A surface that mixes exposed nonpolar side chains with charged ones sets a binder two chemical tasks: it must cover the greasy patch closely, and it must offer partners to any polar groups it takes out of water. The helical site considered here, on the cell division protein ZapA from Hyphomicrobiales, is such a surface, and the binder is a nanobody. All structures and binding effects described are computational predictions rather than measurements.

The target sequence is: MAQITVTINGKAFRMACDDGEEDRLMGLGNRFDGWIAELRDAFGEIGDLRLTVMAGIMATDQLAELERKNAELEIELKRLKEAQSQASVSKTRHETEVAEVIDRTAARLEVLSEHLSKTLKPQ

The starting nanobody is: EVQLAESGGGLVEPGGSLRLSCAASGRDVNIFLMGWGRQAPGKQRELVATILRAGATEYVDSVKGRFTISRDNAKNTVYLQMNSLKPEDTAVYYCNALYFTSSGDAFNSWGQGTQVTVSS

Here is the predicted structure of the unmutated complex.
Amino acid sequence: MAQITVTINGKAFRMACDDGEEDRLMGLGNRFDGWIAELRDAFGEIGDLRLTVMAGIMATDQLAELERKNAELEIELKRLKEAQSQASVSKTRHETEVAEVIDRTAARLEVLSEHLSKTLKPQ
Amino acid sequence: EVQLAESGGGLVEPGGSLRLSCAASGRDVNIFLMGWGRQAPGKQRELVATILRAGATEYVDSVKGRFTISRDNAKNTVYLQMNSLKPEDTAVYYCNALYFTSSGDAFNSWGQGTQVTVSS
Repeated sequence: MAQITVTINGKAFRMACDDGEEDRLMGLGNRFDGWIAELRDAFGEIGDLRLTVMAGIMATDQLAELERKNAELEIELKRLKEAQSQASVSKTRHETEVAEVIDRTAARLEVLSEHLSKTLKPQ
Repeated sequence: EVQLAESGGGLVEPGGSLRLSCAASGRDVNIFLMGWGRQAPGKQRELVATILRAGATEYVDSVKGRFTISRDNAKNTVYLQMNSLKPEDTAVYYCNALYFTSSGDAFNSWGQGTQVTVSS
């Protein structure tokens, strides 16, 4: 168990975390502190509690937007996978058709070759 | 990065009206808040009005009842309808947007400003 200090809006908060999670938790704290700084630039000095609440709302709003985007991407991924599957089936059918044409052509060439052999005898 | 394009400033008589607009453009940005600030000569920039994506609005007391902020999320455009203008409203008006980039960073951007002058 490790302890770190996170500075939010100029105030220090000690937090416990699992060993190896220090950098991650510090990163989260720094990001949140940056959001408060941006909100202060927009709103001015409206009080520490109001800024913190607004940062929380901002984070929650961003989470909701990311959840919506993720759902859209999952739908699009499913649609693209279905399209890829159809293209693969179509490619296999085309390759089979080409193989059949090659086989028929080879059979016709055998017949022609046989006729030419009869025509060019003896000689 | 968001680019802000402001319009609608000008010279108007006391009691008159102006409508400011500001369009935000940029790829893969998520705009949480749009708003307007103003800076009169010799004064610090002050917040005038803000509007969240969800439509909640805030105004500084000196403009309540006279100014109305609105937002078109589809166009990423914010508007400020300014009625019953007073000489003390004379200032450079700046558009702002608070947004997230695709990397998750947040930025508060300000426009170049548009001059509003209320004088007889």

Residues are numbered sequentially along each chain, without an antibody numbering scheme. The target presents nonpolar W35, L39, A42, F43, M54, I57 and M58, along with polar R31, E38, D41, D61, Q62 and E65. Mutations always refer to the nanobody, and each variant is made from, and compared with, the running best, which is initially the starting design.

The first variant is F32->V + A106->G. In CDR1, F32 lies against target M54, I57, M58 and D61, while A106 in CDR3 touches target W35. The variant is a poorer predicted binder and cannot be placed reliably on the target. Both mutations remove nonpolar surface, but their effects cannot be separated.

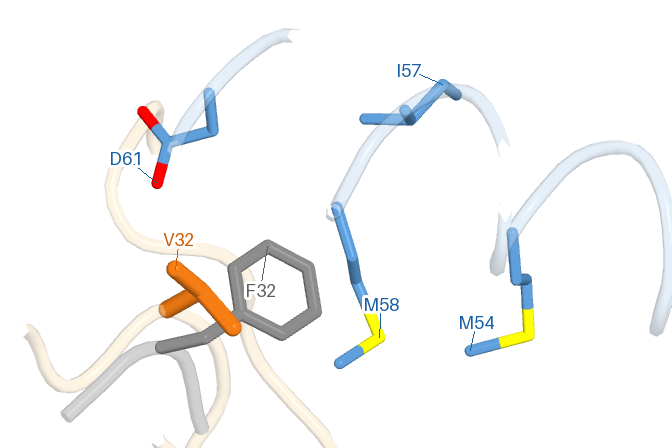
F32->V beside target M54, I57, M58 and D61, with the old side chain gray, the new one orange and target residues blue, as in the other close-ups. In every panel, a dashed line is a polar contact in that particular model; the discussion ignores those that don't recur across predictions.

F32->I changes only the ring that covers target M54, I57, M58 and D61. Predicted affinity is lower, and the binding mode is again uncertain. Isoleucine is also hydrophobic, so the patch probably needs the reach and flat face of phenylalanine.

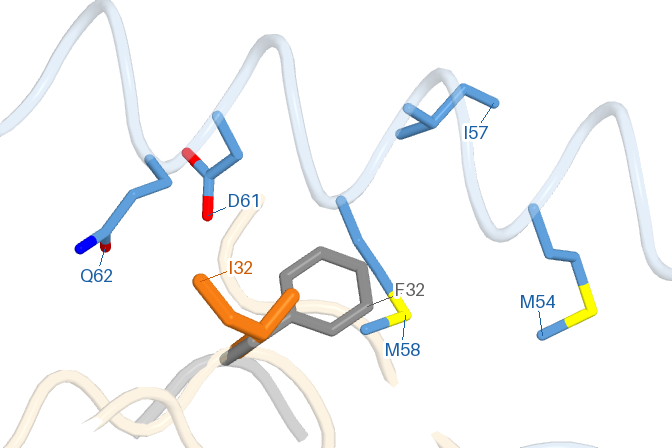
F32->I with target M54, I57, M58, D61 and Q62.

A106->V enlarges the methyl group that meets target W35. By the score it is about level with the starting design, which is retained. Valine reaches target E38 and M58 as well as W35, so there appears to be room here, although filling it brings no evident gain.

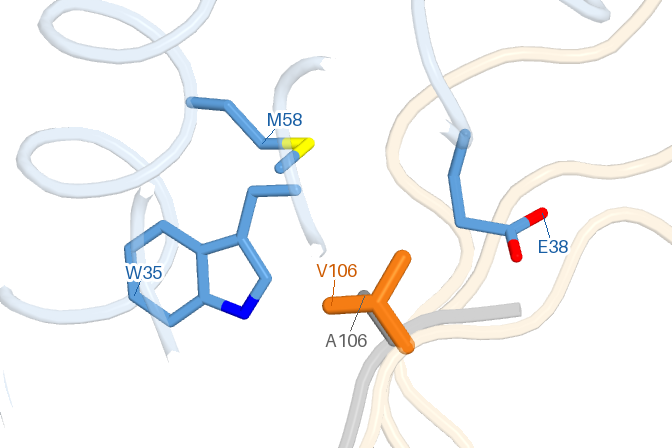
A106->V with target W35, E38 and M58.

F32->Y + T50->Y + S103->G alters the ring over target M58 and its neighbors, a CDR2 threonine against target F43, and a CDR3 serine that grazes target R31. The combination is inferior by the score and yields no dependable model of the complex. Either tyrosine could crowd the interface, and glycine could loosen the loop.

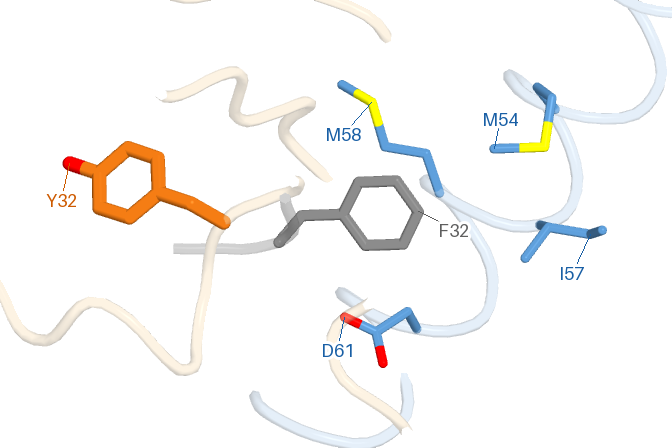
F32->Y, with the variant overlaid on the earlier design's pose, near target M54, I57, M58 and D61.

G104->L + D105->N concerns two CDR3 residues that only skim the target, both near R31 and the glycine also near W35. Predicted affinity is higher, and this pair enters the running best. L104 rests against target R31 and Q62 and makes a backbone hydrogen bond to W35, while N105 has only marginal contact with W35. Nearby, the backbone of nanobody S103 gains a hydrogen bond to target R31. The new contacts suggest that leucine seats the loop, though removal of the aspartate's charge may also contribute.

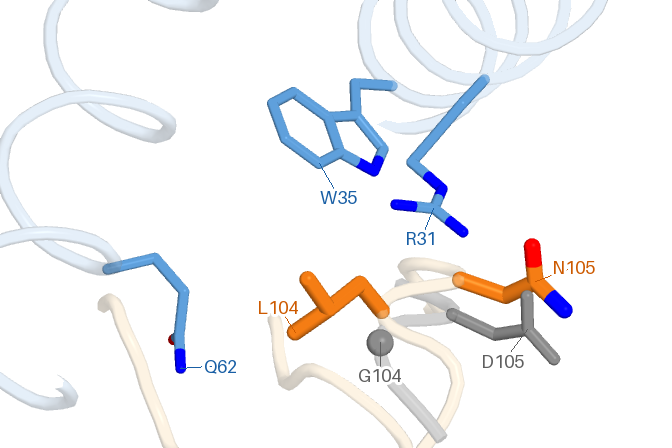
G104->L + D105->N with target R31, W35 and Q62.

T50->L replaces the small polar residue beside target F43. The result is a much poorer predicted binder, with no well-defined pose. Although leucine generally suits an aromatic neighbor, this space may be too tight for it, or the threonine may help shape the nanobody's own surface.

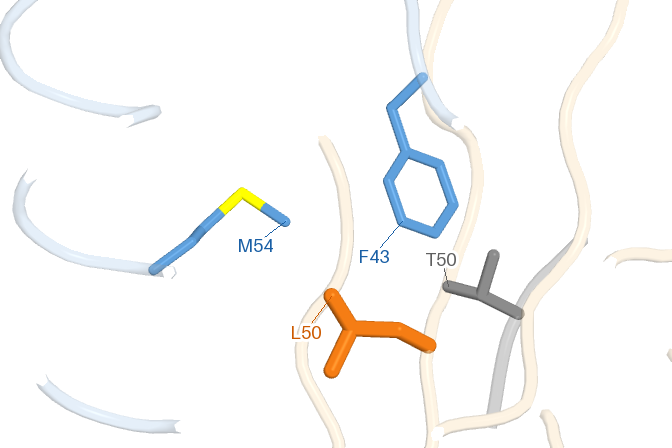
T50->L with target F43 and M54.

L98->I + F100->V + A107 in place of F107, that is F107->A, reworks CDR3. L98 contacts target L39 and M58, F100 contacts W35, M58 and Q62, and F107 merely brushes E38. This variant is superior by the score, and all three mutations are carried forward. I98 now meets target L39, A42 and F43, V100 keeps the partners of the larger ring, and A107 stays peripheral. The backbone hydrogen bond to target R31 passes from nanobody S103 to L104. Compact, beta-branched side chains may let the loop fit the helices more closely, but no single mutation can be credited.

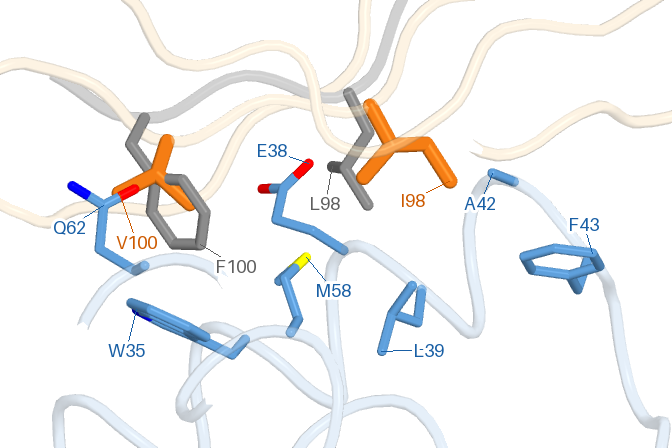
L98->I + F100->V with target W35, E38, L39, A42, F43, M58 and Q62.

F32->Y + N105->H adds a hydroxyl to the ring on target M54, I57, M58 and D61, and changes a residue at the fringe of target W35. Predicted affinity is lower. Y32 retains M58 and D61 but loses M54 and I57, while H105 remains marginal. The hydroxyl plausibly keeps the ring from settling into the nonpolar patch, although the histidine may share responsibility.

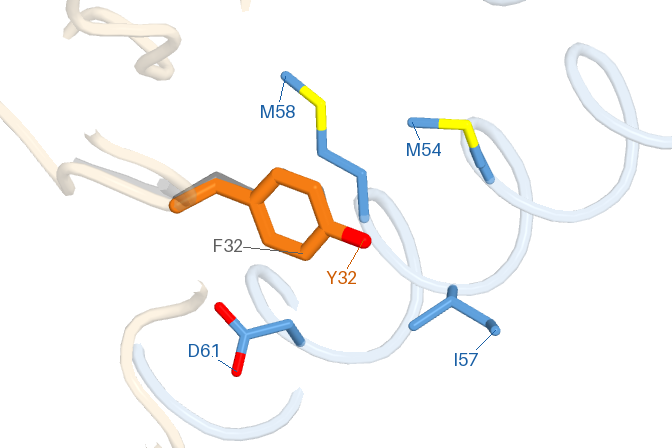
F32->Y with target M54, I57, M58 and D61.

In I98->L + S102->D + A106->L, the original isoleucine touches target L39, A42 and F43, the serine has no stable partner, and the alanine touches W35 and E38. The variant is markedly inferior by the score. L106 extends to target L39 and M58, yet L98 loses F43, nanobody F32 loses M54, and nanobody N30 no longer bonds to Q62. D102 finds no partner. A large residue at 106 may gain its own contacts by displacing its neighbors.

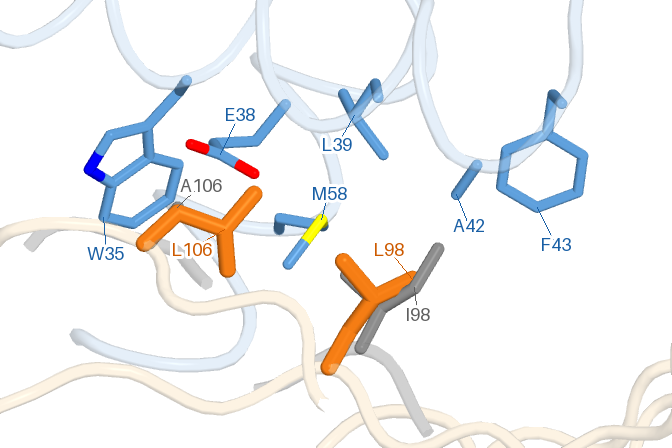
A106->L + I98->L with target W35, E38, L39, A42, F43 and M58.

A106->V + A107->V + N108->Q changes the alanine on target W35 and E38, the alanine just within reach of E38, and an asparagine that hydrogen-bonds to E38 and D41. Predicted affinity is far lower. V106 adds target M58, V107 has no lasting contact, and Q108 keeps a bond to D41 and touches A42 but loses the bonds to E38. Since valine at 106 was neutral in the starting design, the longer amide is a reasonable suspect, though it is not tested alone.

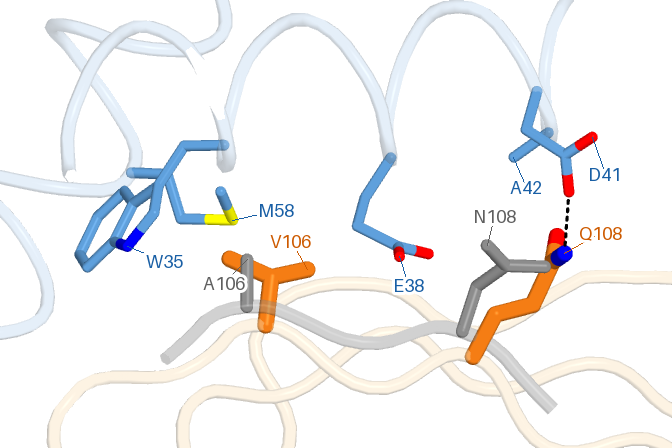
N108->Q + A106->V with target W35, E38, D41, A42 and M58.

S103->G + L104->I + N108->T involves the serine near target R31, the leucine engaging R31, W35 and Q62, and the asparagine bonded to E38 and D41. It is a much poorer predicted binder. G103 only grazes target Q62, I104 keeps just the backbone bond to W35, and T108 holds E38 but not D41. The loop thus seems to lose anchorage at two points at once.

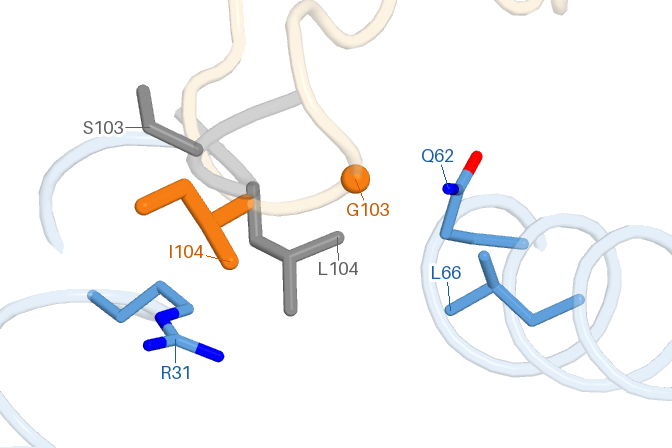
L104->I + S103->G with target R31, Q62 and L66.

T50->W + I98->L + N108->K replaces two residues against target F43, the isoleucine also touching L39 and A42, and the amide partner of E38 and D41. The variant is far inferior by the score, and its position on the target is unresolved. Lysine might be expected to suit the acidic pair, but any such benefit is hidden. Tryptophan may overfill position 50, as suspected for leucine.

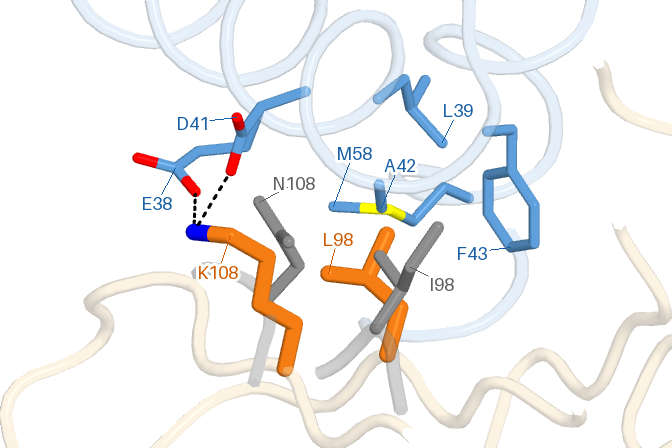
N108->K + I98->L with target E38, L39, D41, A42, F43 and M58.

F32->N + V100->N + L104->D puts polar groups in place of three hydrophobic residues, which together cover target M54, I57, M58, D61, W35, Q62 and R31. Predicted affinity falls sharply. The nanobody shifts, with N32 touching target W35 and bonding to Q62, N100 keeping only W35, and D104 scarcely reaching R31 despite their opposite charges. One new hydrogen bond apparently cannot repay the loss of so much nonpolar burial.

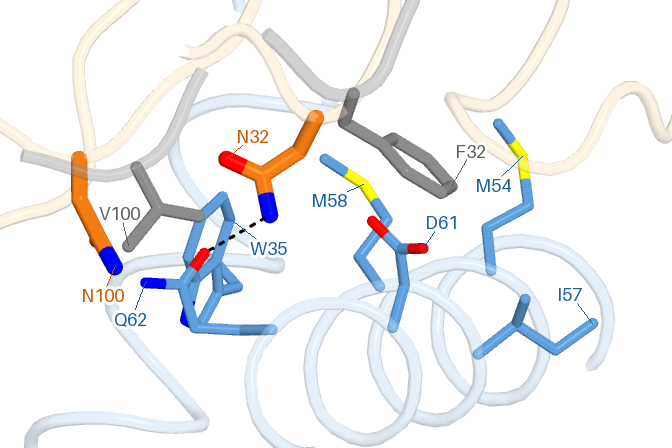
F32->N + V100->N with target W35, M54, I57, M58, D61 and Q62.

N96->L + I98->L + N108->F alters a residue at the edge of target A42, the isoleucine on L39, A42 and F43, and the asparagine bonded to E38 and D41. This is a poorer predicted binder. L96 makes no persistent contact, L98 trades A42 and F43 for M58, and F108 lies against D41 and A42 without hydrogen bonds. A phenyl ring cannot donate such bonds to carboxylates, which probably accounts for part of the decline.

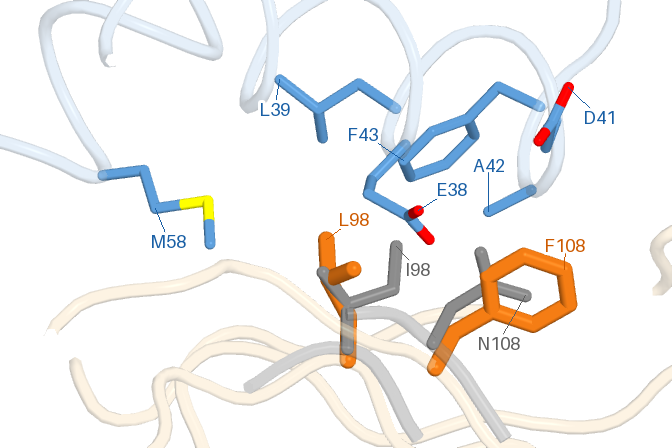
I98->L + N108->F with target E38, L39, D41, A42, F43 and M58.

L33->P changes a CDR1 residue that rests on target F43. By the score it is greatly inferior. Proline still touches F43, and the other changes are small: nanobody L47 loses target A42 and I98 gains M58. The contacts do not explain so large an effect; proline may strain the backbone next to nanobody F32.

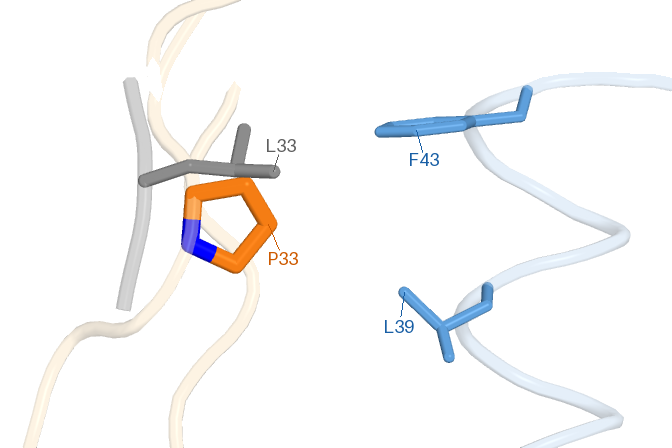
L33->P with target L39 and F43.

F32->Y + L104->V + A107->S affects the ring on the target's M54, I57, M58 and D61, the leucine engaging R31, W35 and Q62, and the alanine near E38. Predicted affinity is much lower, and no reliable pose emerges. The result agrees with the earlier variants carrying Y32 or a replacement for L104, but cannot apportion the loss.

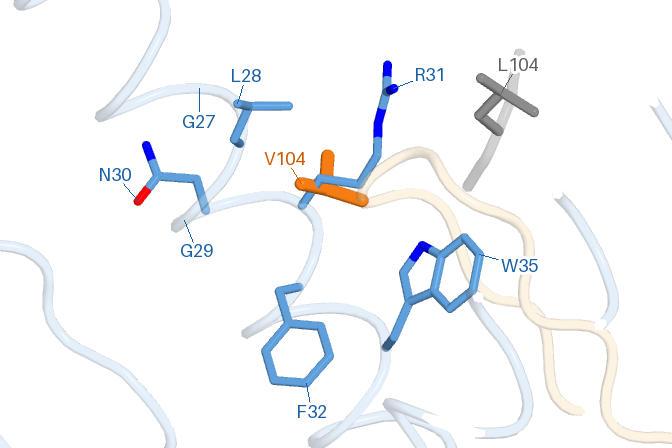
L104->V, with the variant overlaid on the earlier design's pose, near target residues G27 to F32 and W35.

N30->K replaces a CDR1 amide that hydrogen-bonds to target D61 and Q62 and also lies against E65. The variant is a poorer predicted binder. Lysine touches only E65 and forms no salt bridge. A long, flexible cation seems a poor substitute for a short hydrogen-bonding group, even beside acidic residues.

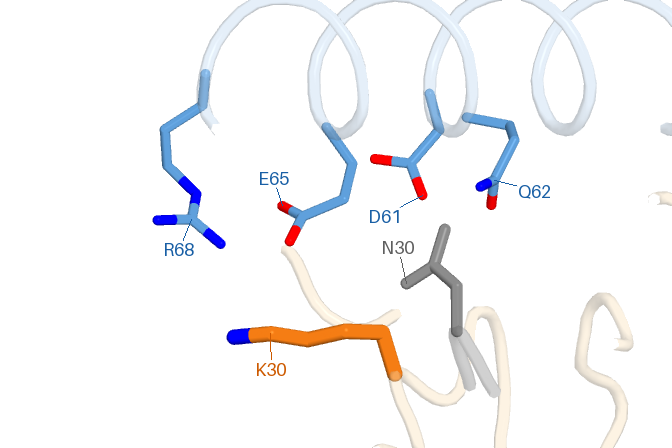
N30->K with target D61, Q62, E65 and R68.

N30->S shortens the same neighbor of target D61, Q62 and E65. Predicted affinity is higher, and the variant becomes the running best. Serine keeps the bond to Q62, while nanobody R53 gains contact and a salt bridge with target E65. Elsewhere, nanobody I98 gains M58, whereas V100 loses M58 and L104 loses Q62. The small hydroxyl may satisfy Q62 while leaving room for the arginine, which lysine would not do.

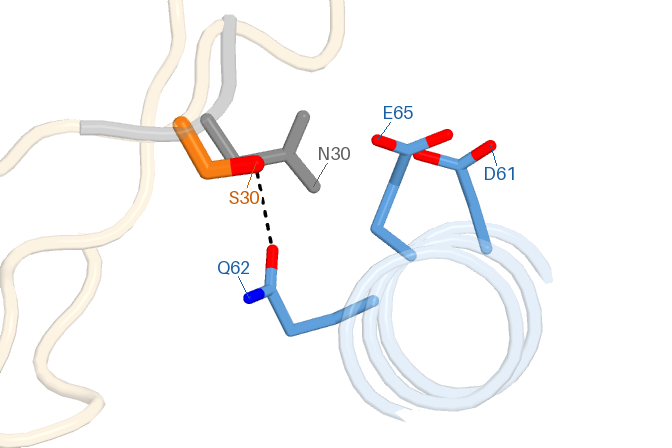
N30->S with target D61, Q62 and E65.

The best design overall therefore carries N30->S + L98->I + F100->V + G104->L + D105->N + F107->A. It is far superior to the starting design by the score, although its predicted interface is only moderately confident.

Its sequence is: EVQLAESGGGLVEPGGSLRLSCAASGRDVSIFLMGWGRQAPGKQRELVATILRAGATEYVDSVKGRFTISRDNAKNTVYLQMNSLKPEDTAVYYCNAIYVTSSLNAANSWGQGTQVTVSS

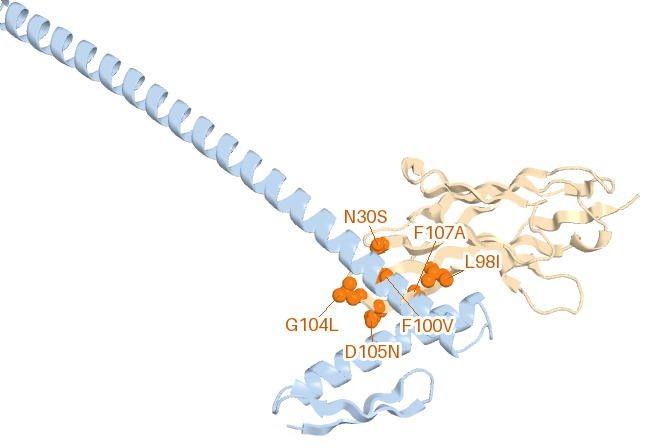
The final complex, with the target pale blue, the nanobody pale orange and the side chains that differ from the start shown as orange spheres.

The predictions favor a closely fitted nonpolar center. Nanobody F32 covers target M54, I57, M58 and D61, while L33, framework L47, the small T50 and I98 gather around target F43, with I98 also reaching L39, A42 and M58. Compact V100 and A106 meet target W35, and L104 rests on R31 while its backbone bonds to R31 and W35. The support for I98, V100 and L104 comes from combined mutations only.

At the rim, the predictions favor polar groups of matched length: S30 for target Q62, R53 for D61 and E65, and N108 for E38 and D41, although R53 is never varied and N108 never alone. They disfavor the tested replacements of F32, larger residues at 50, proline at 33, lysine at 30 and a polar set of substitutions across the center. Additional contacts, or an opposite charge nearby, do not by themselves raise predicted affinity at this site.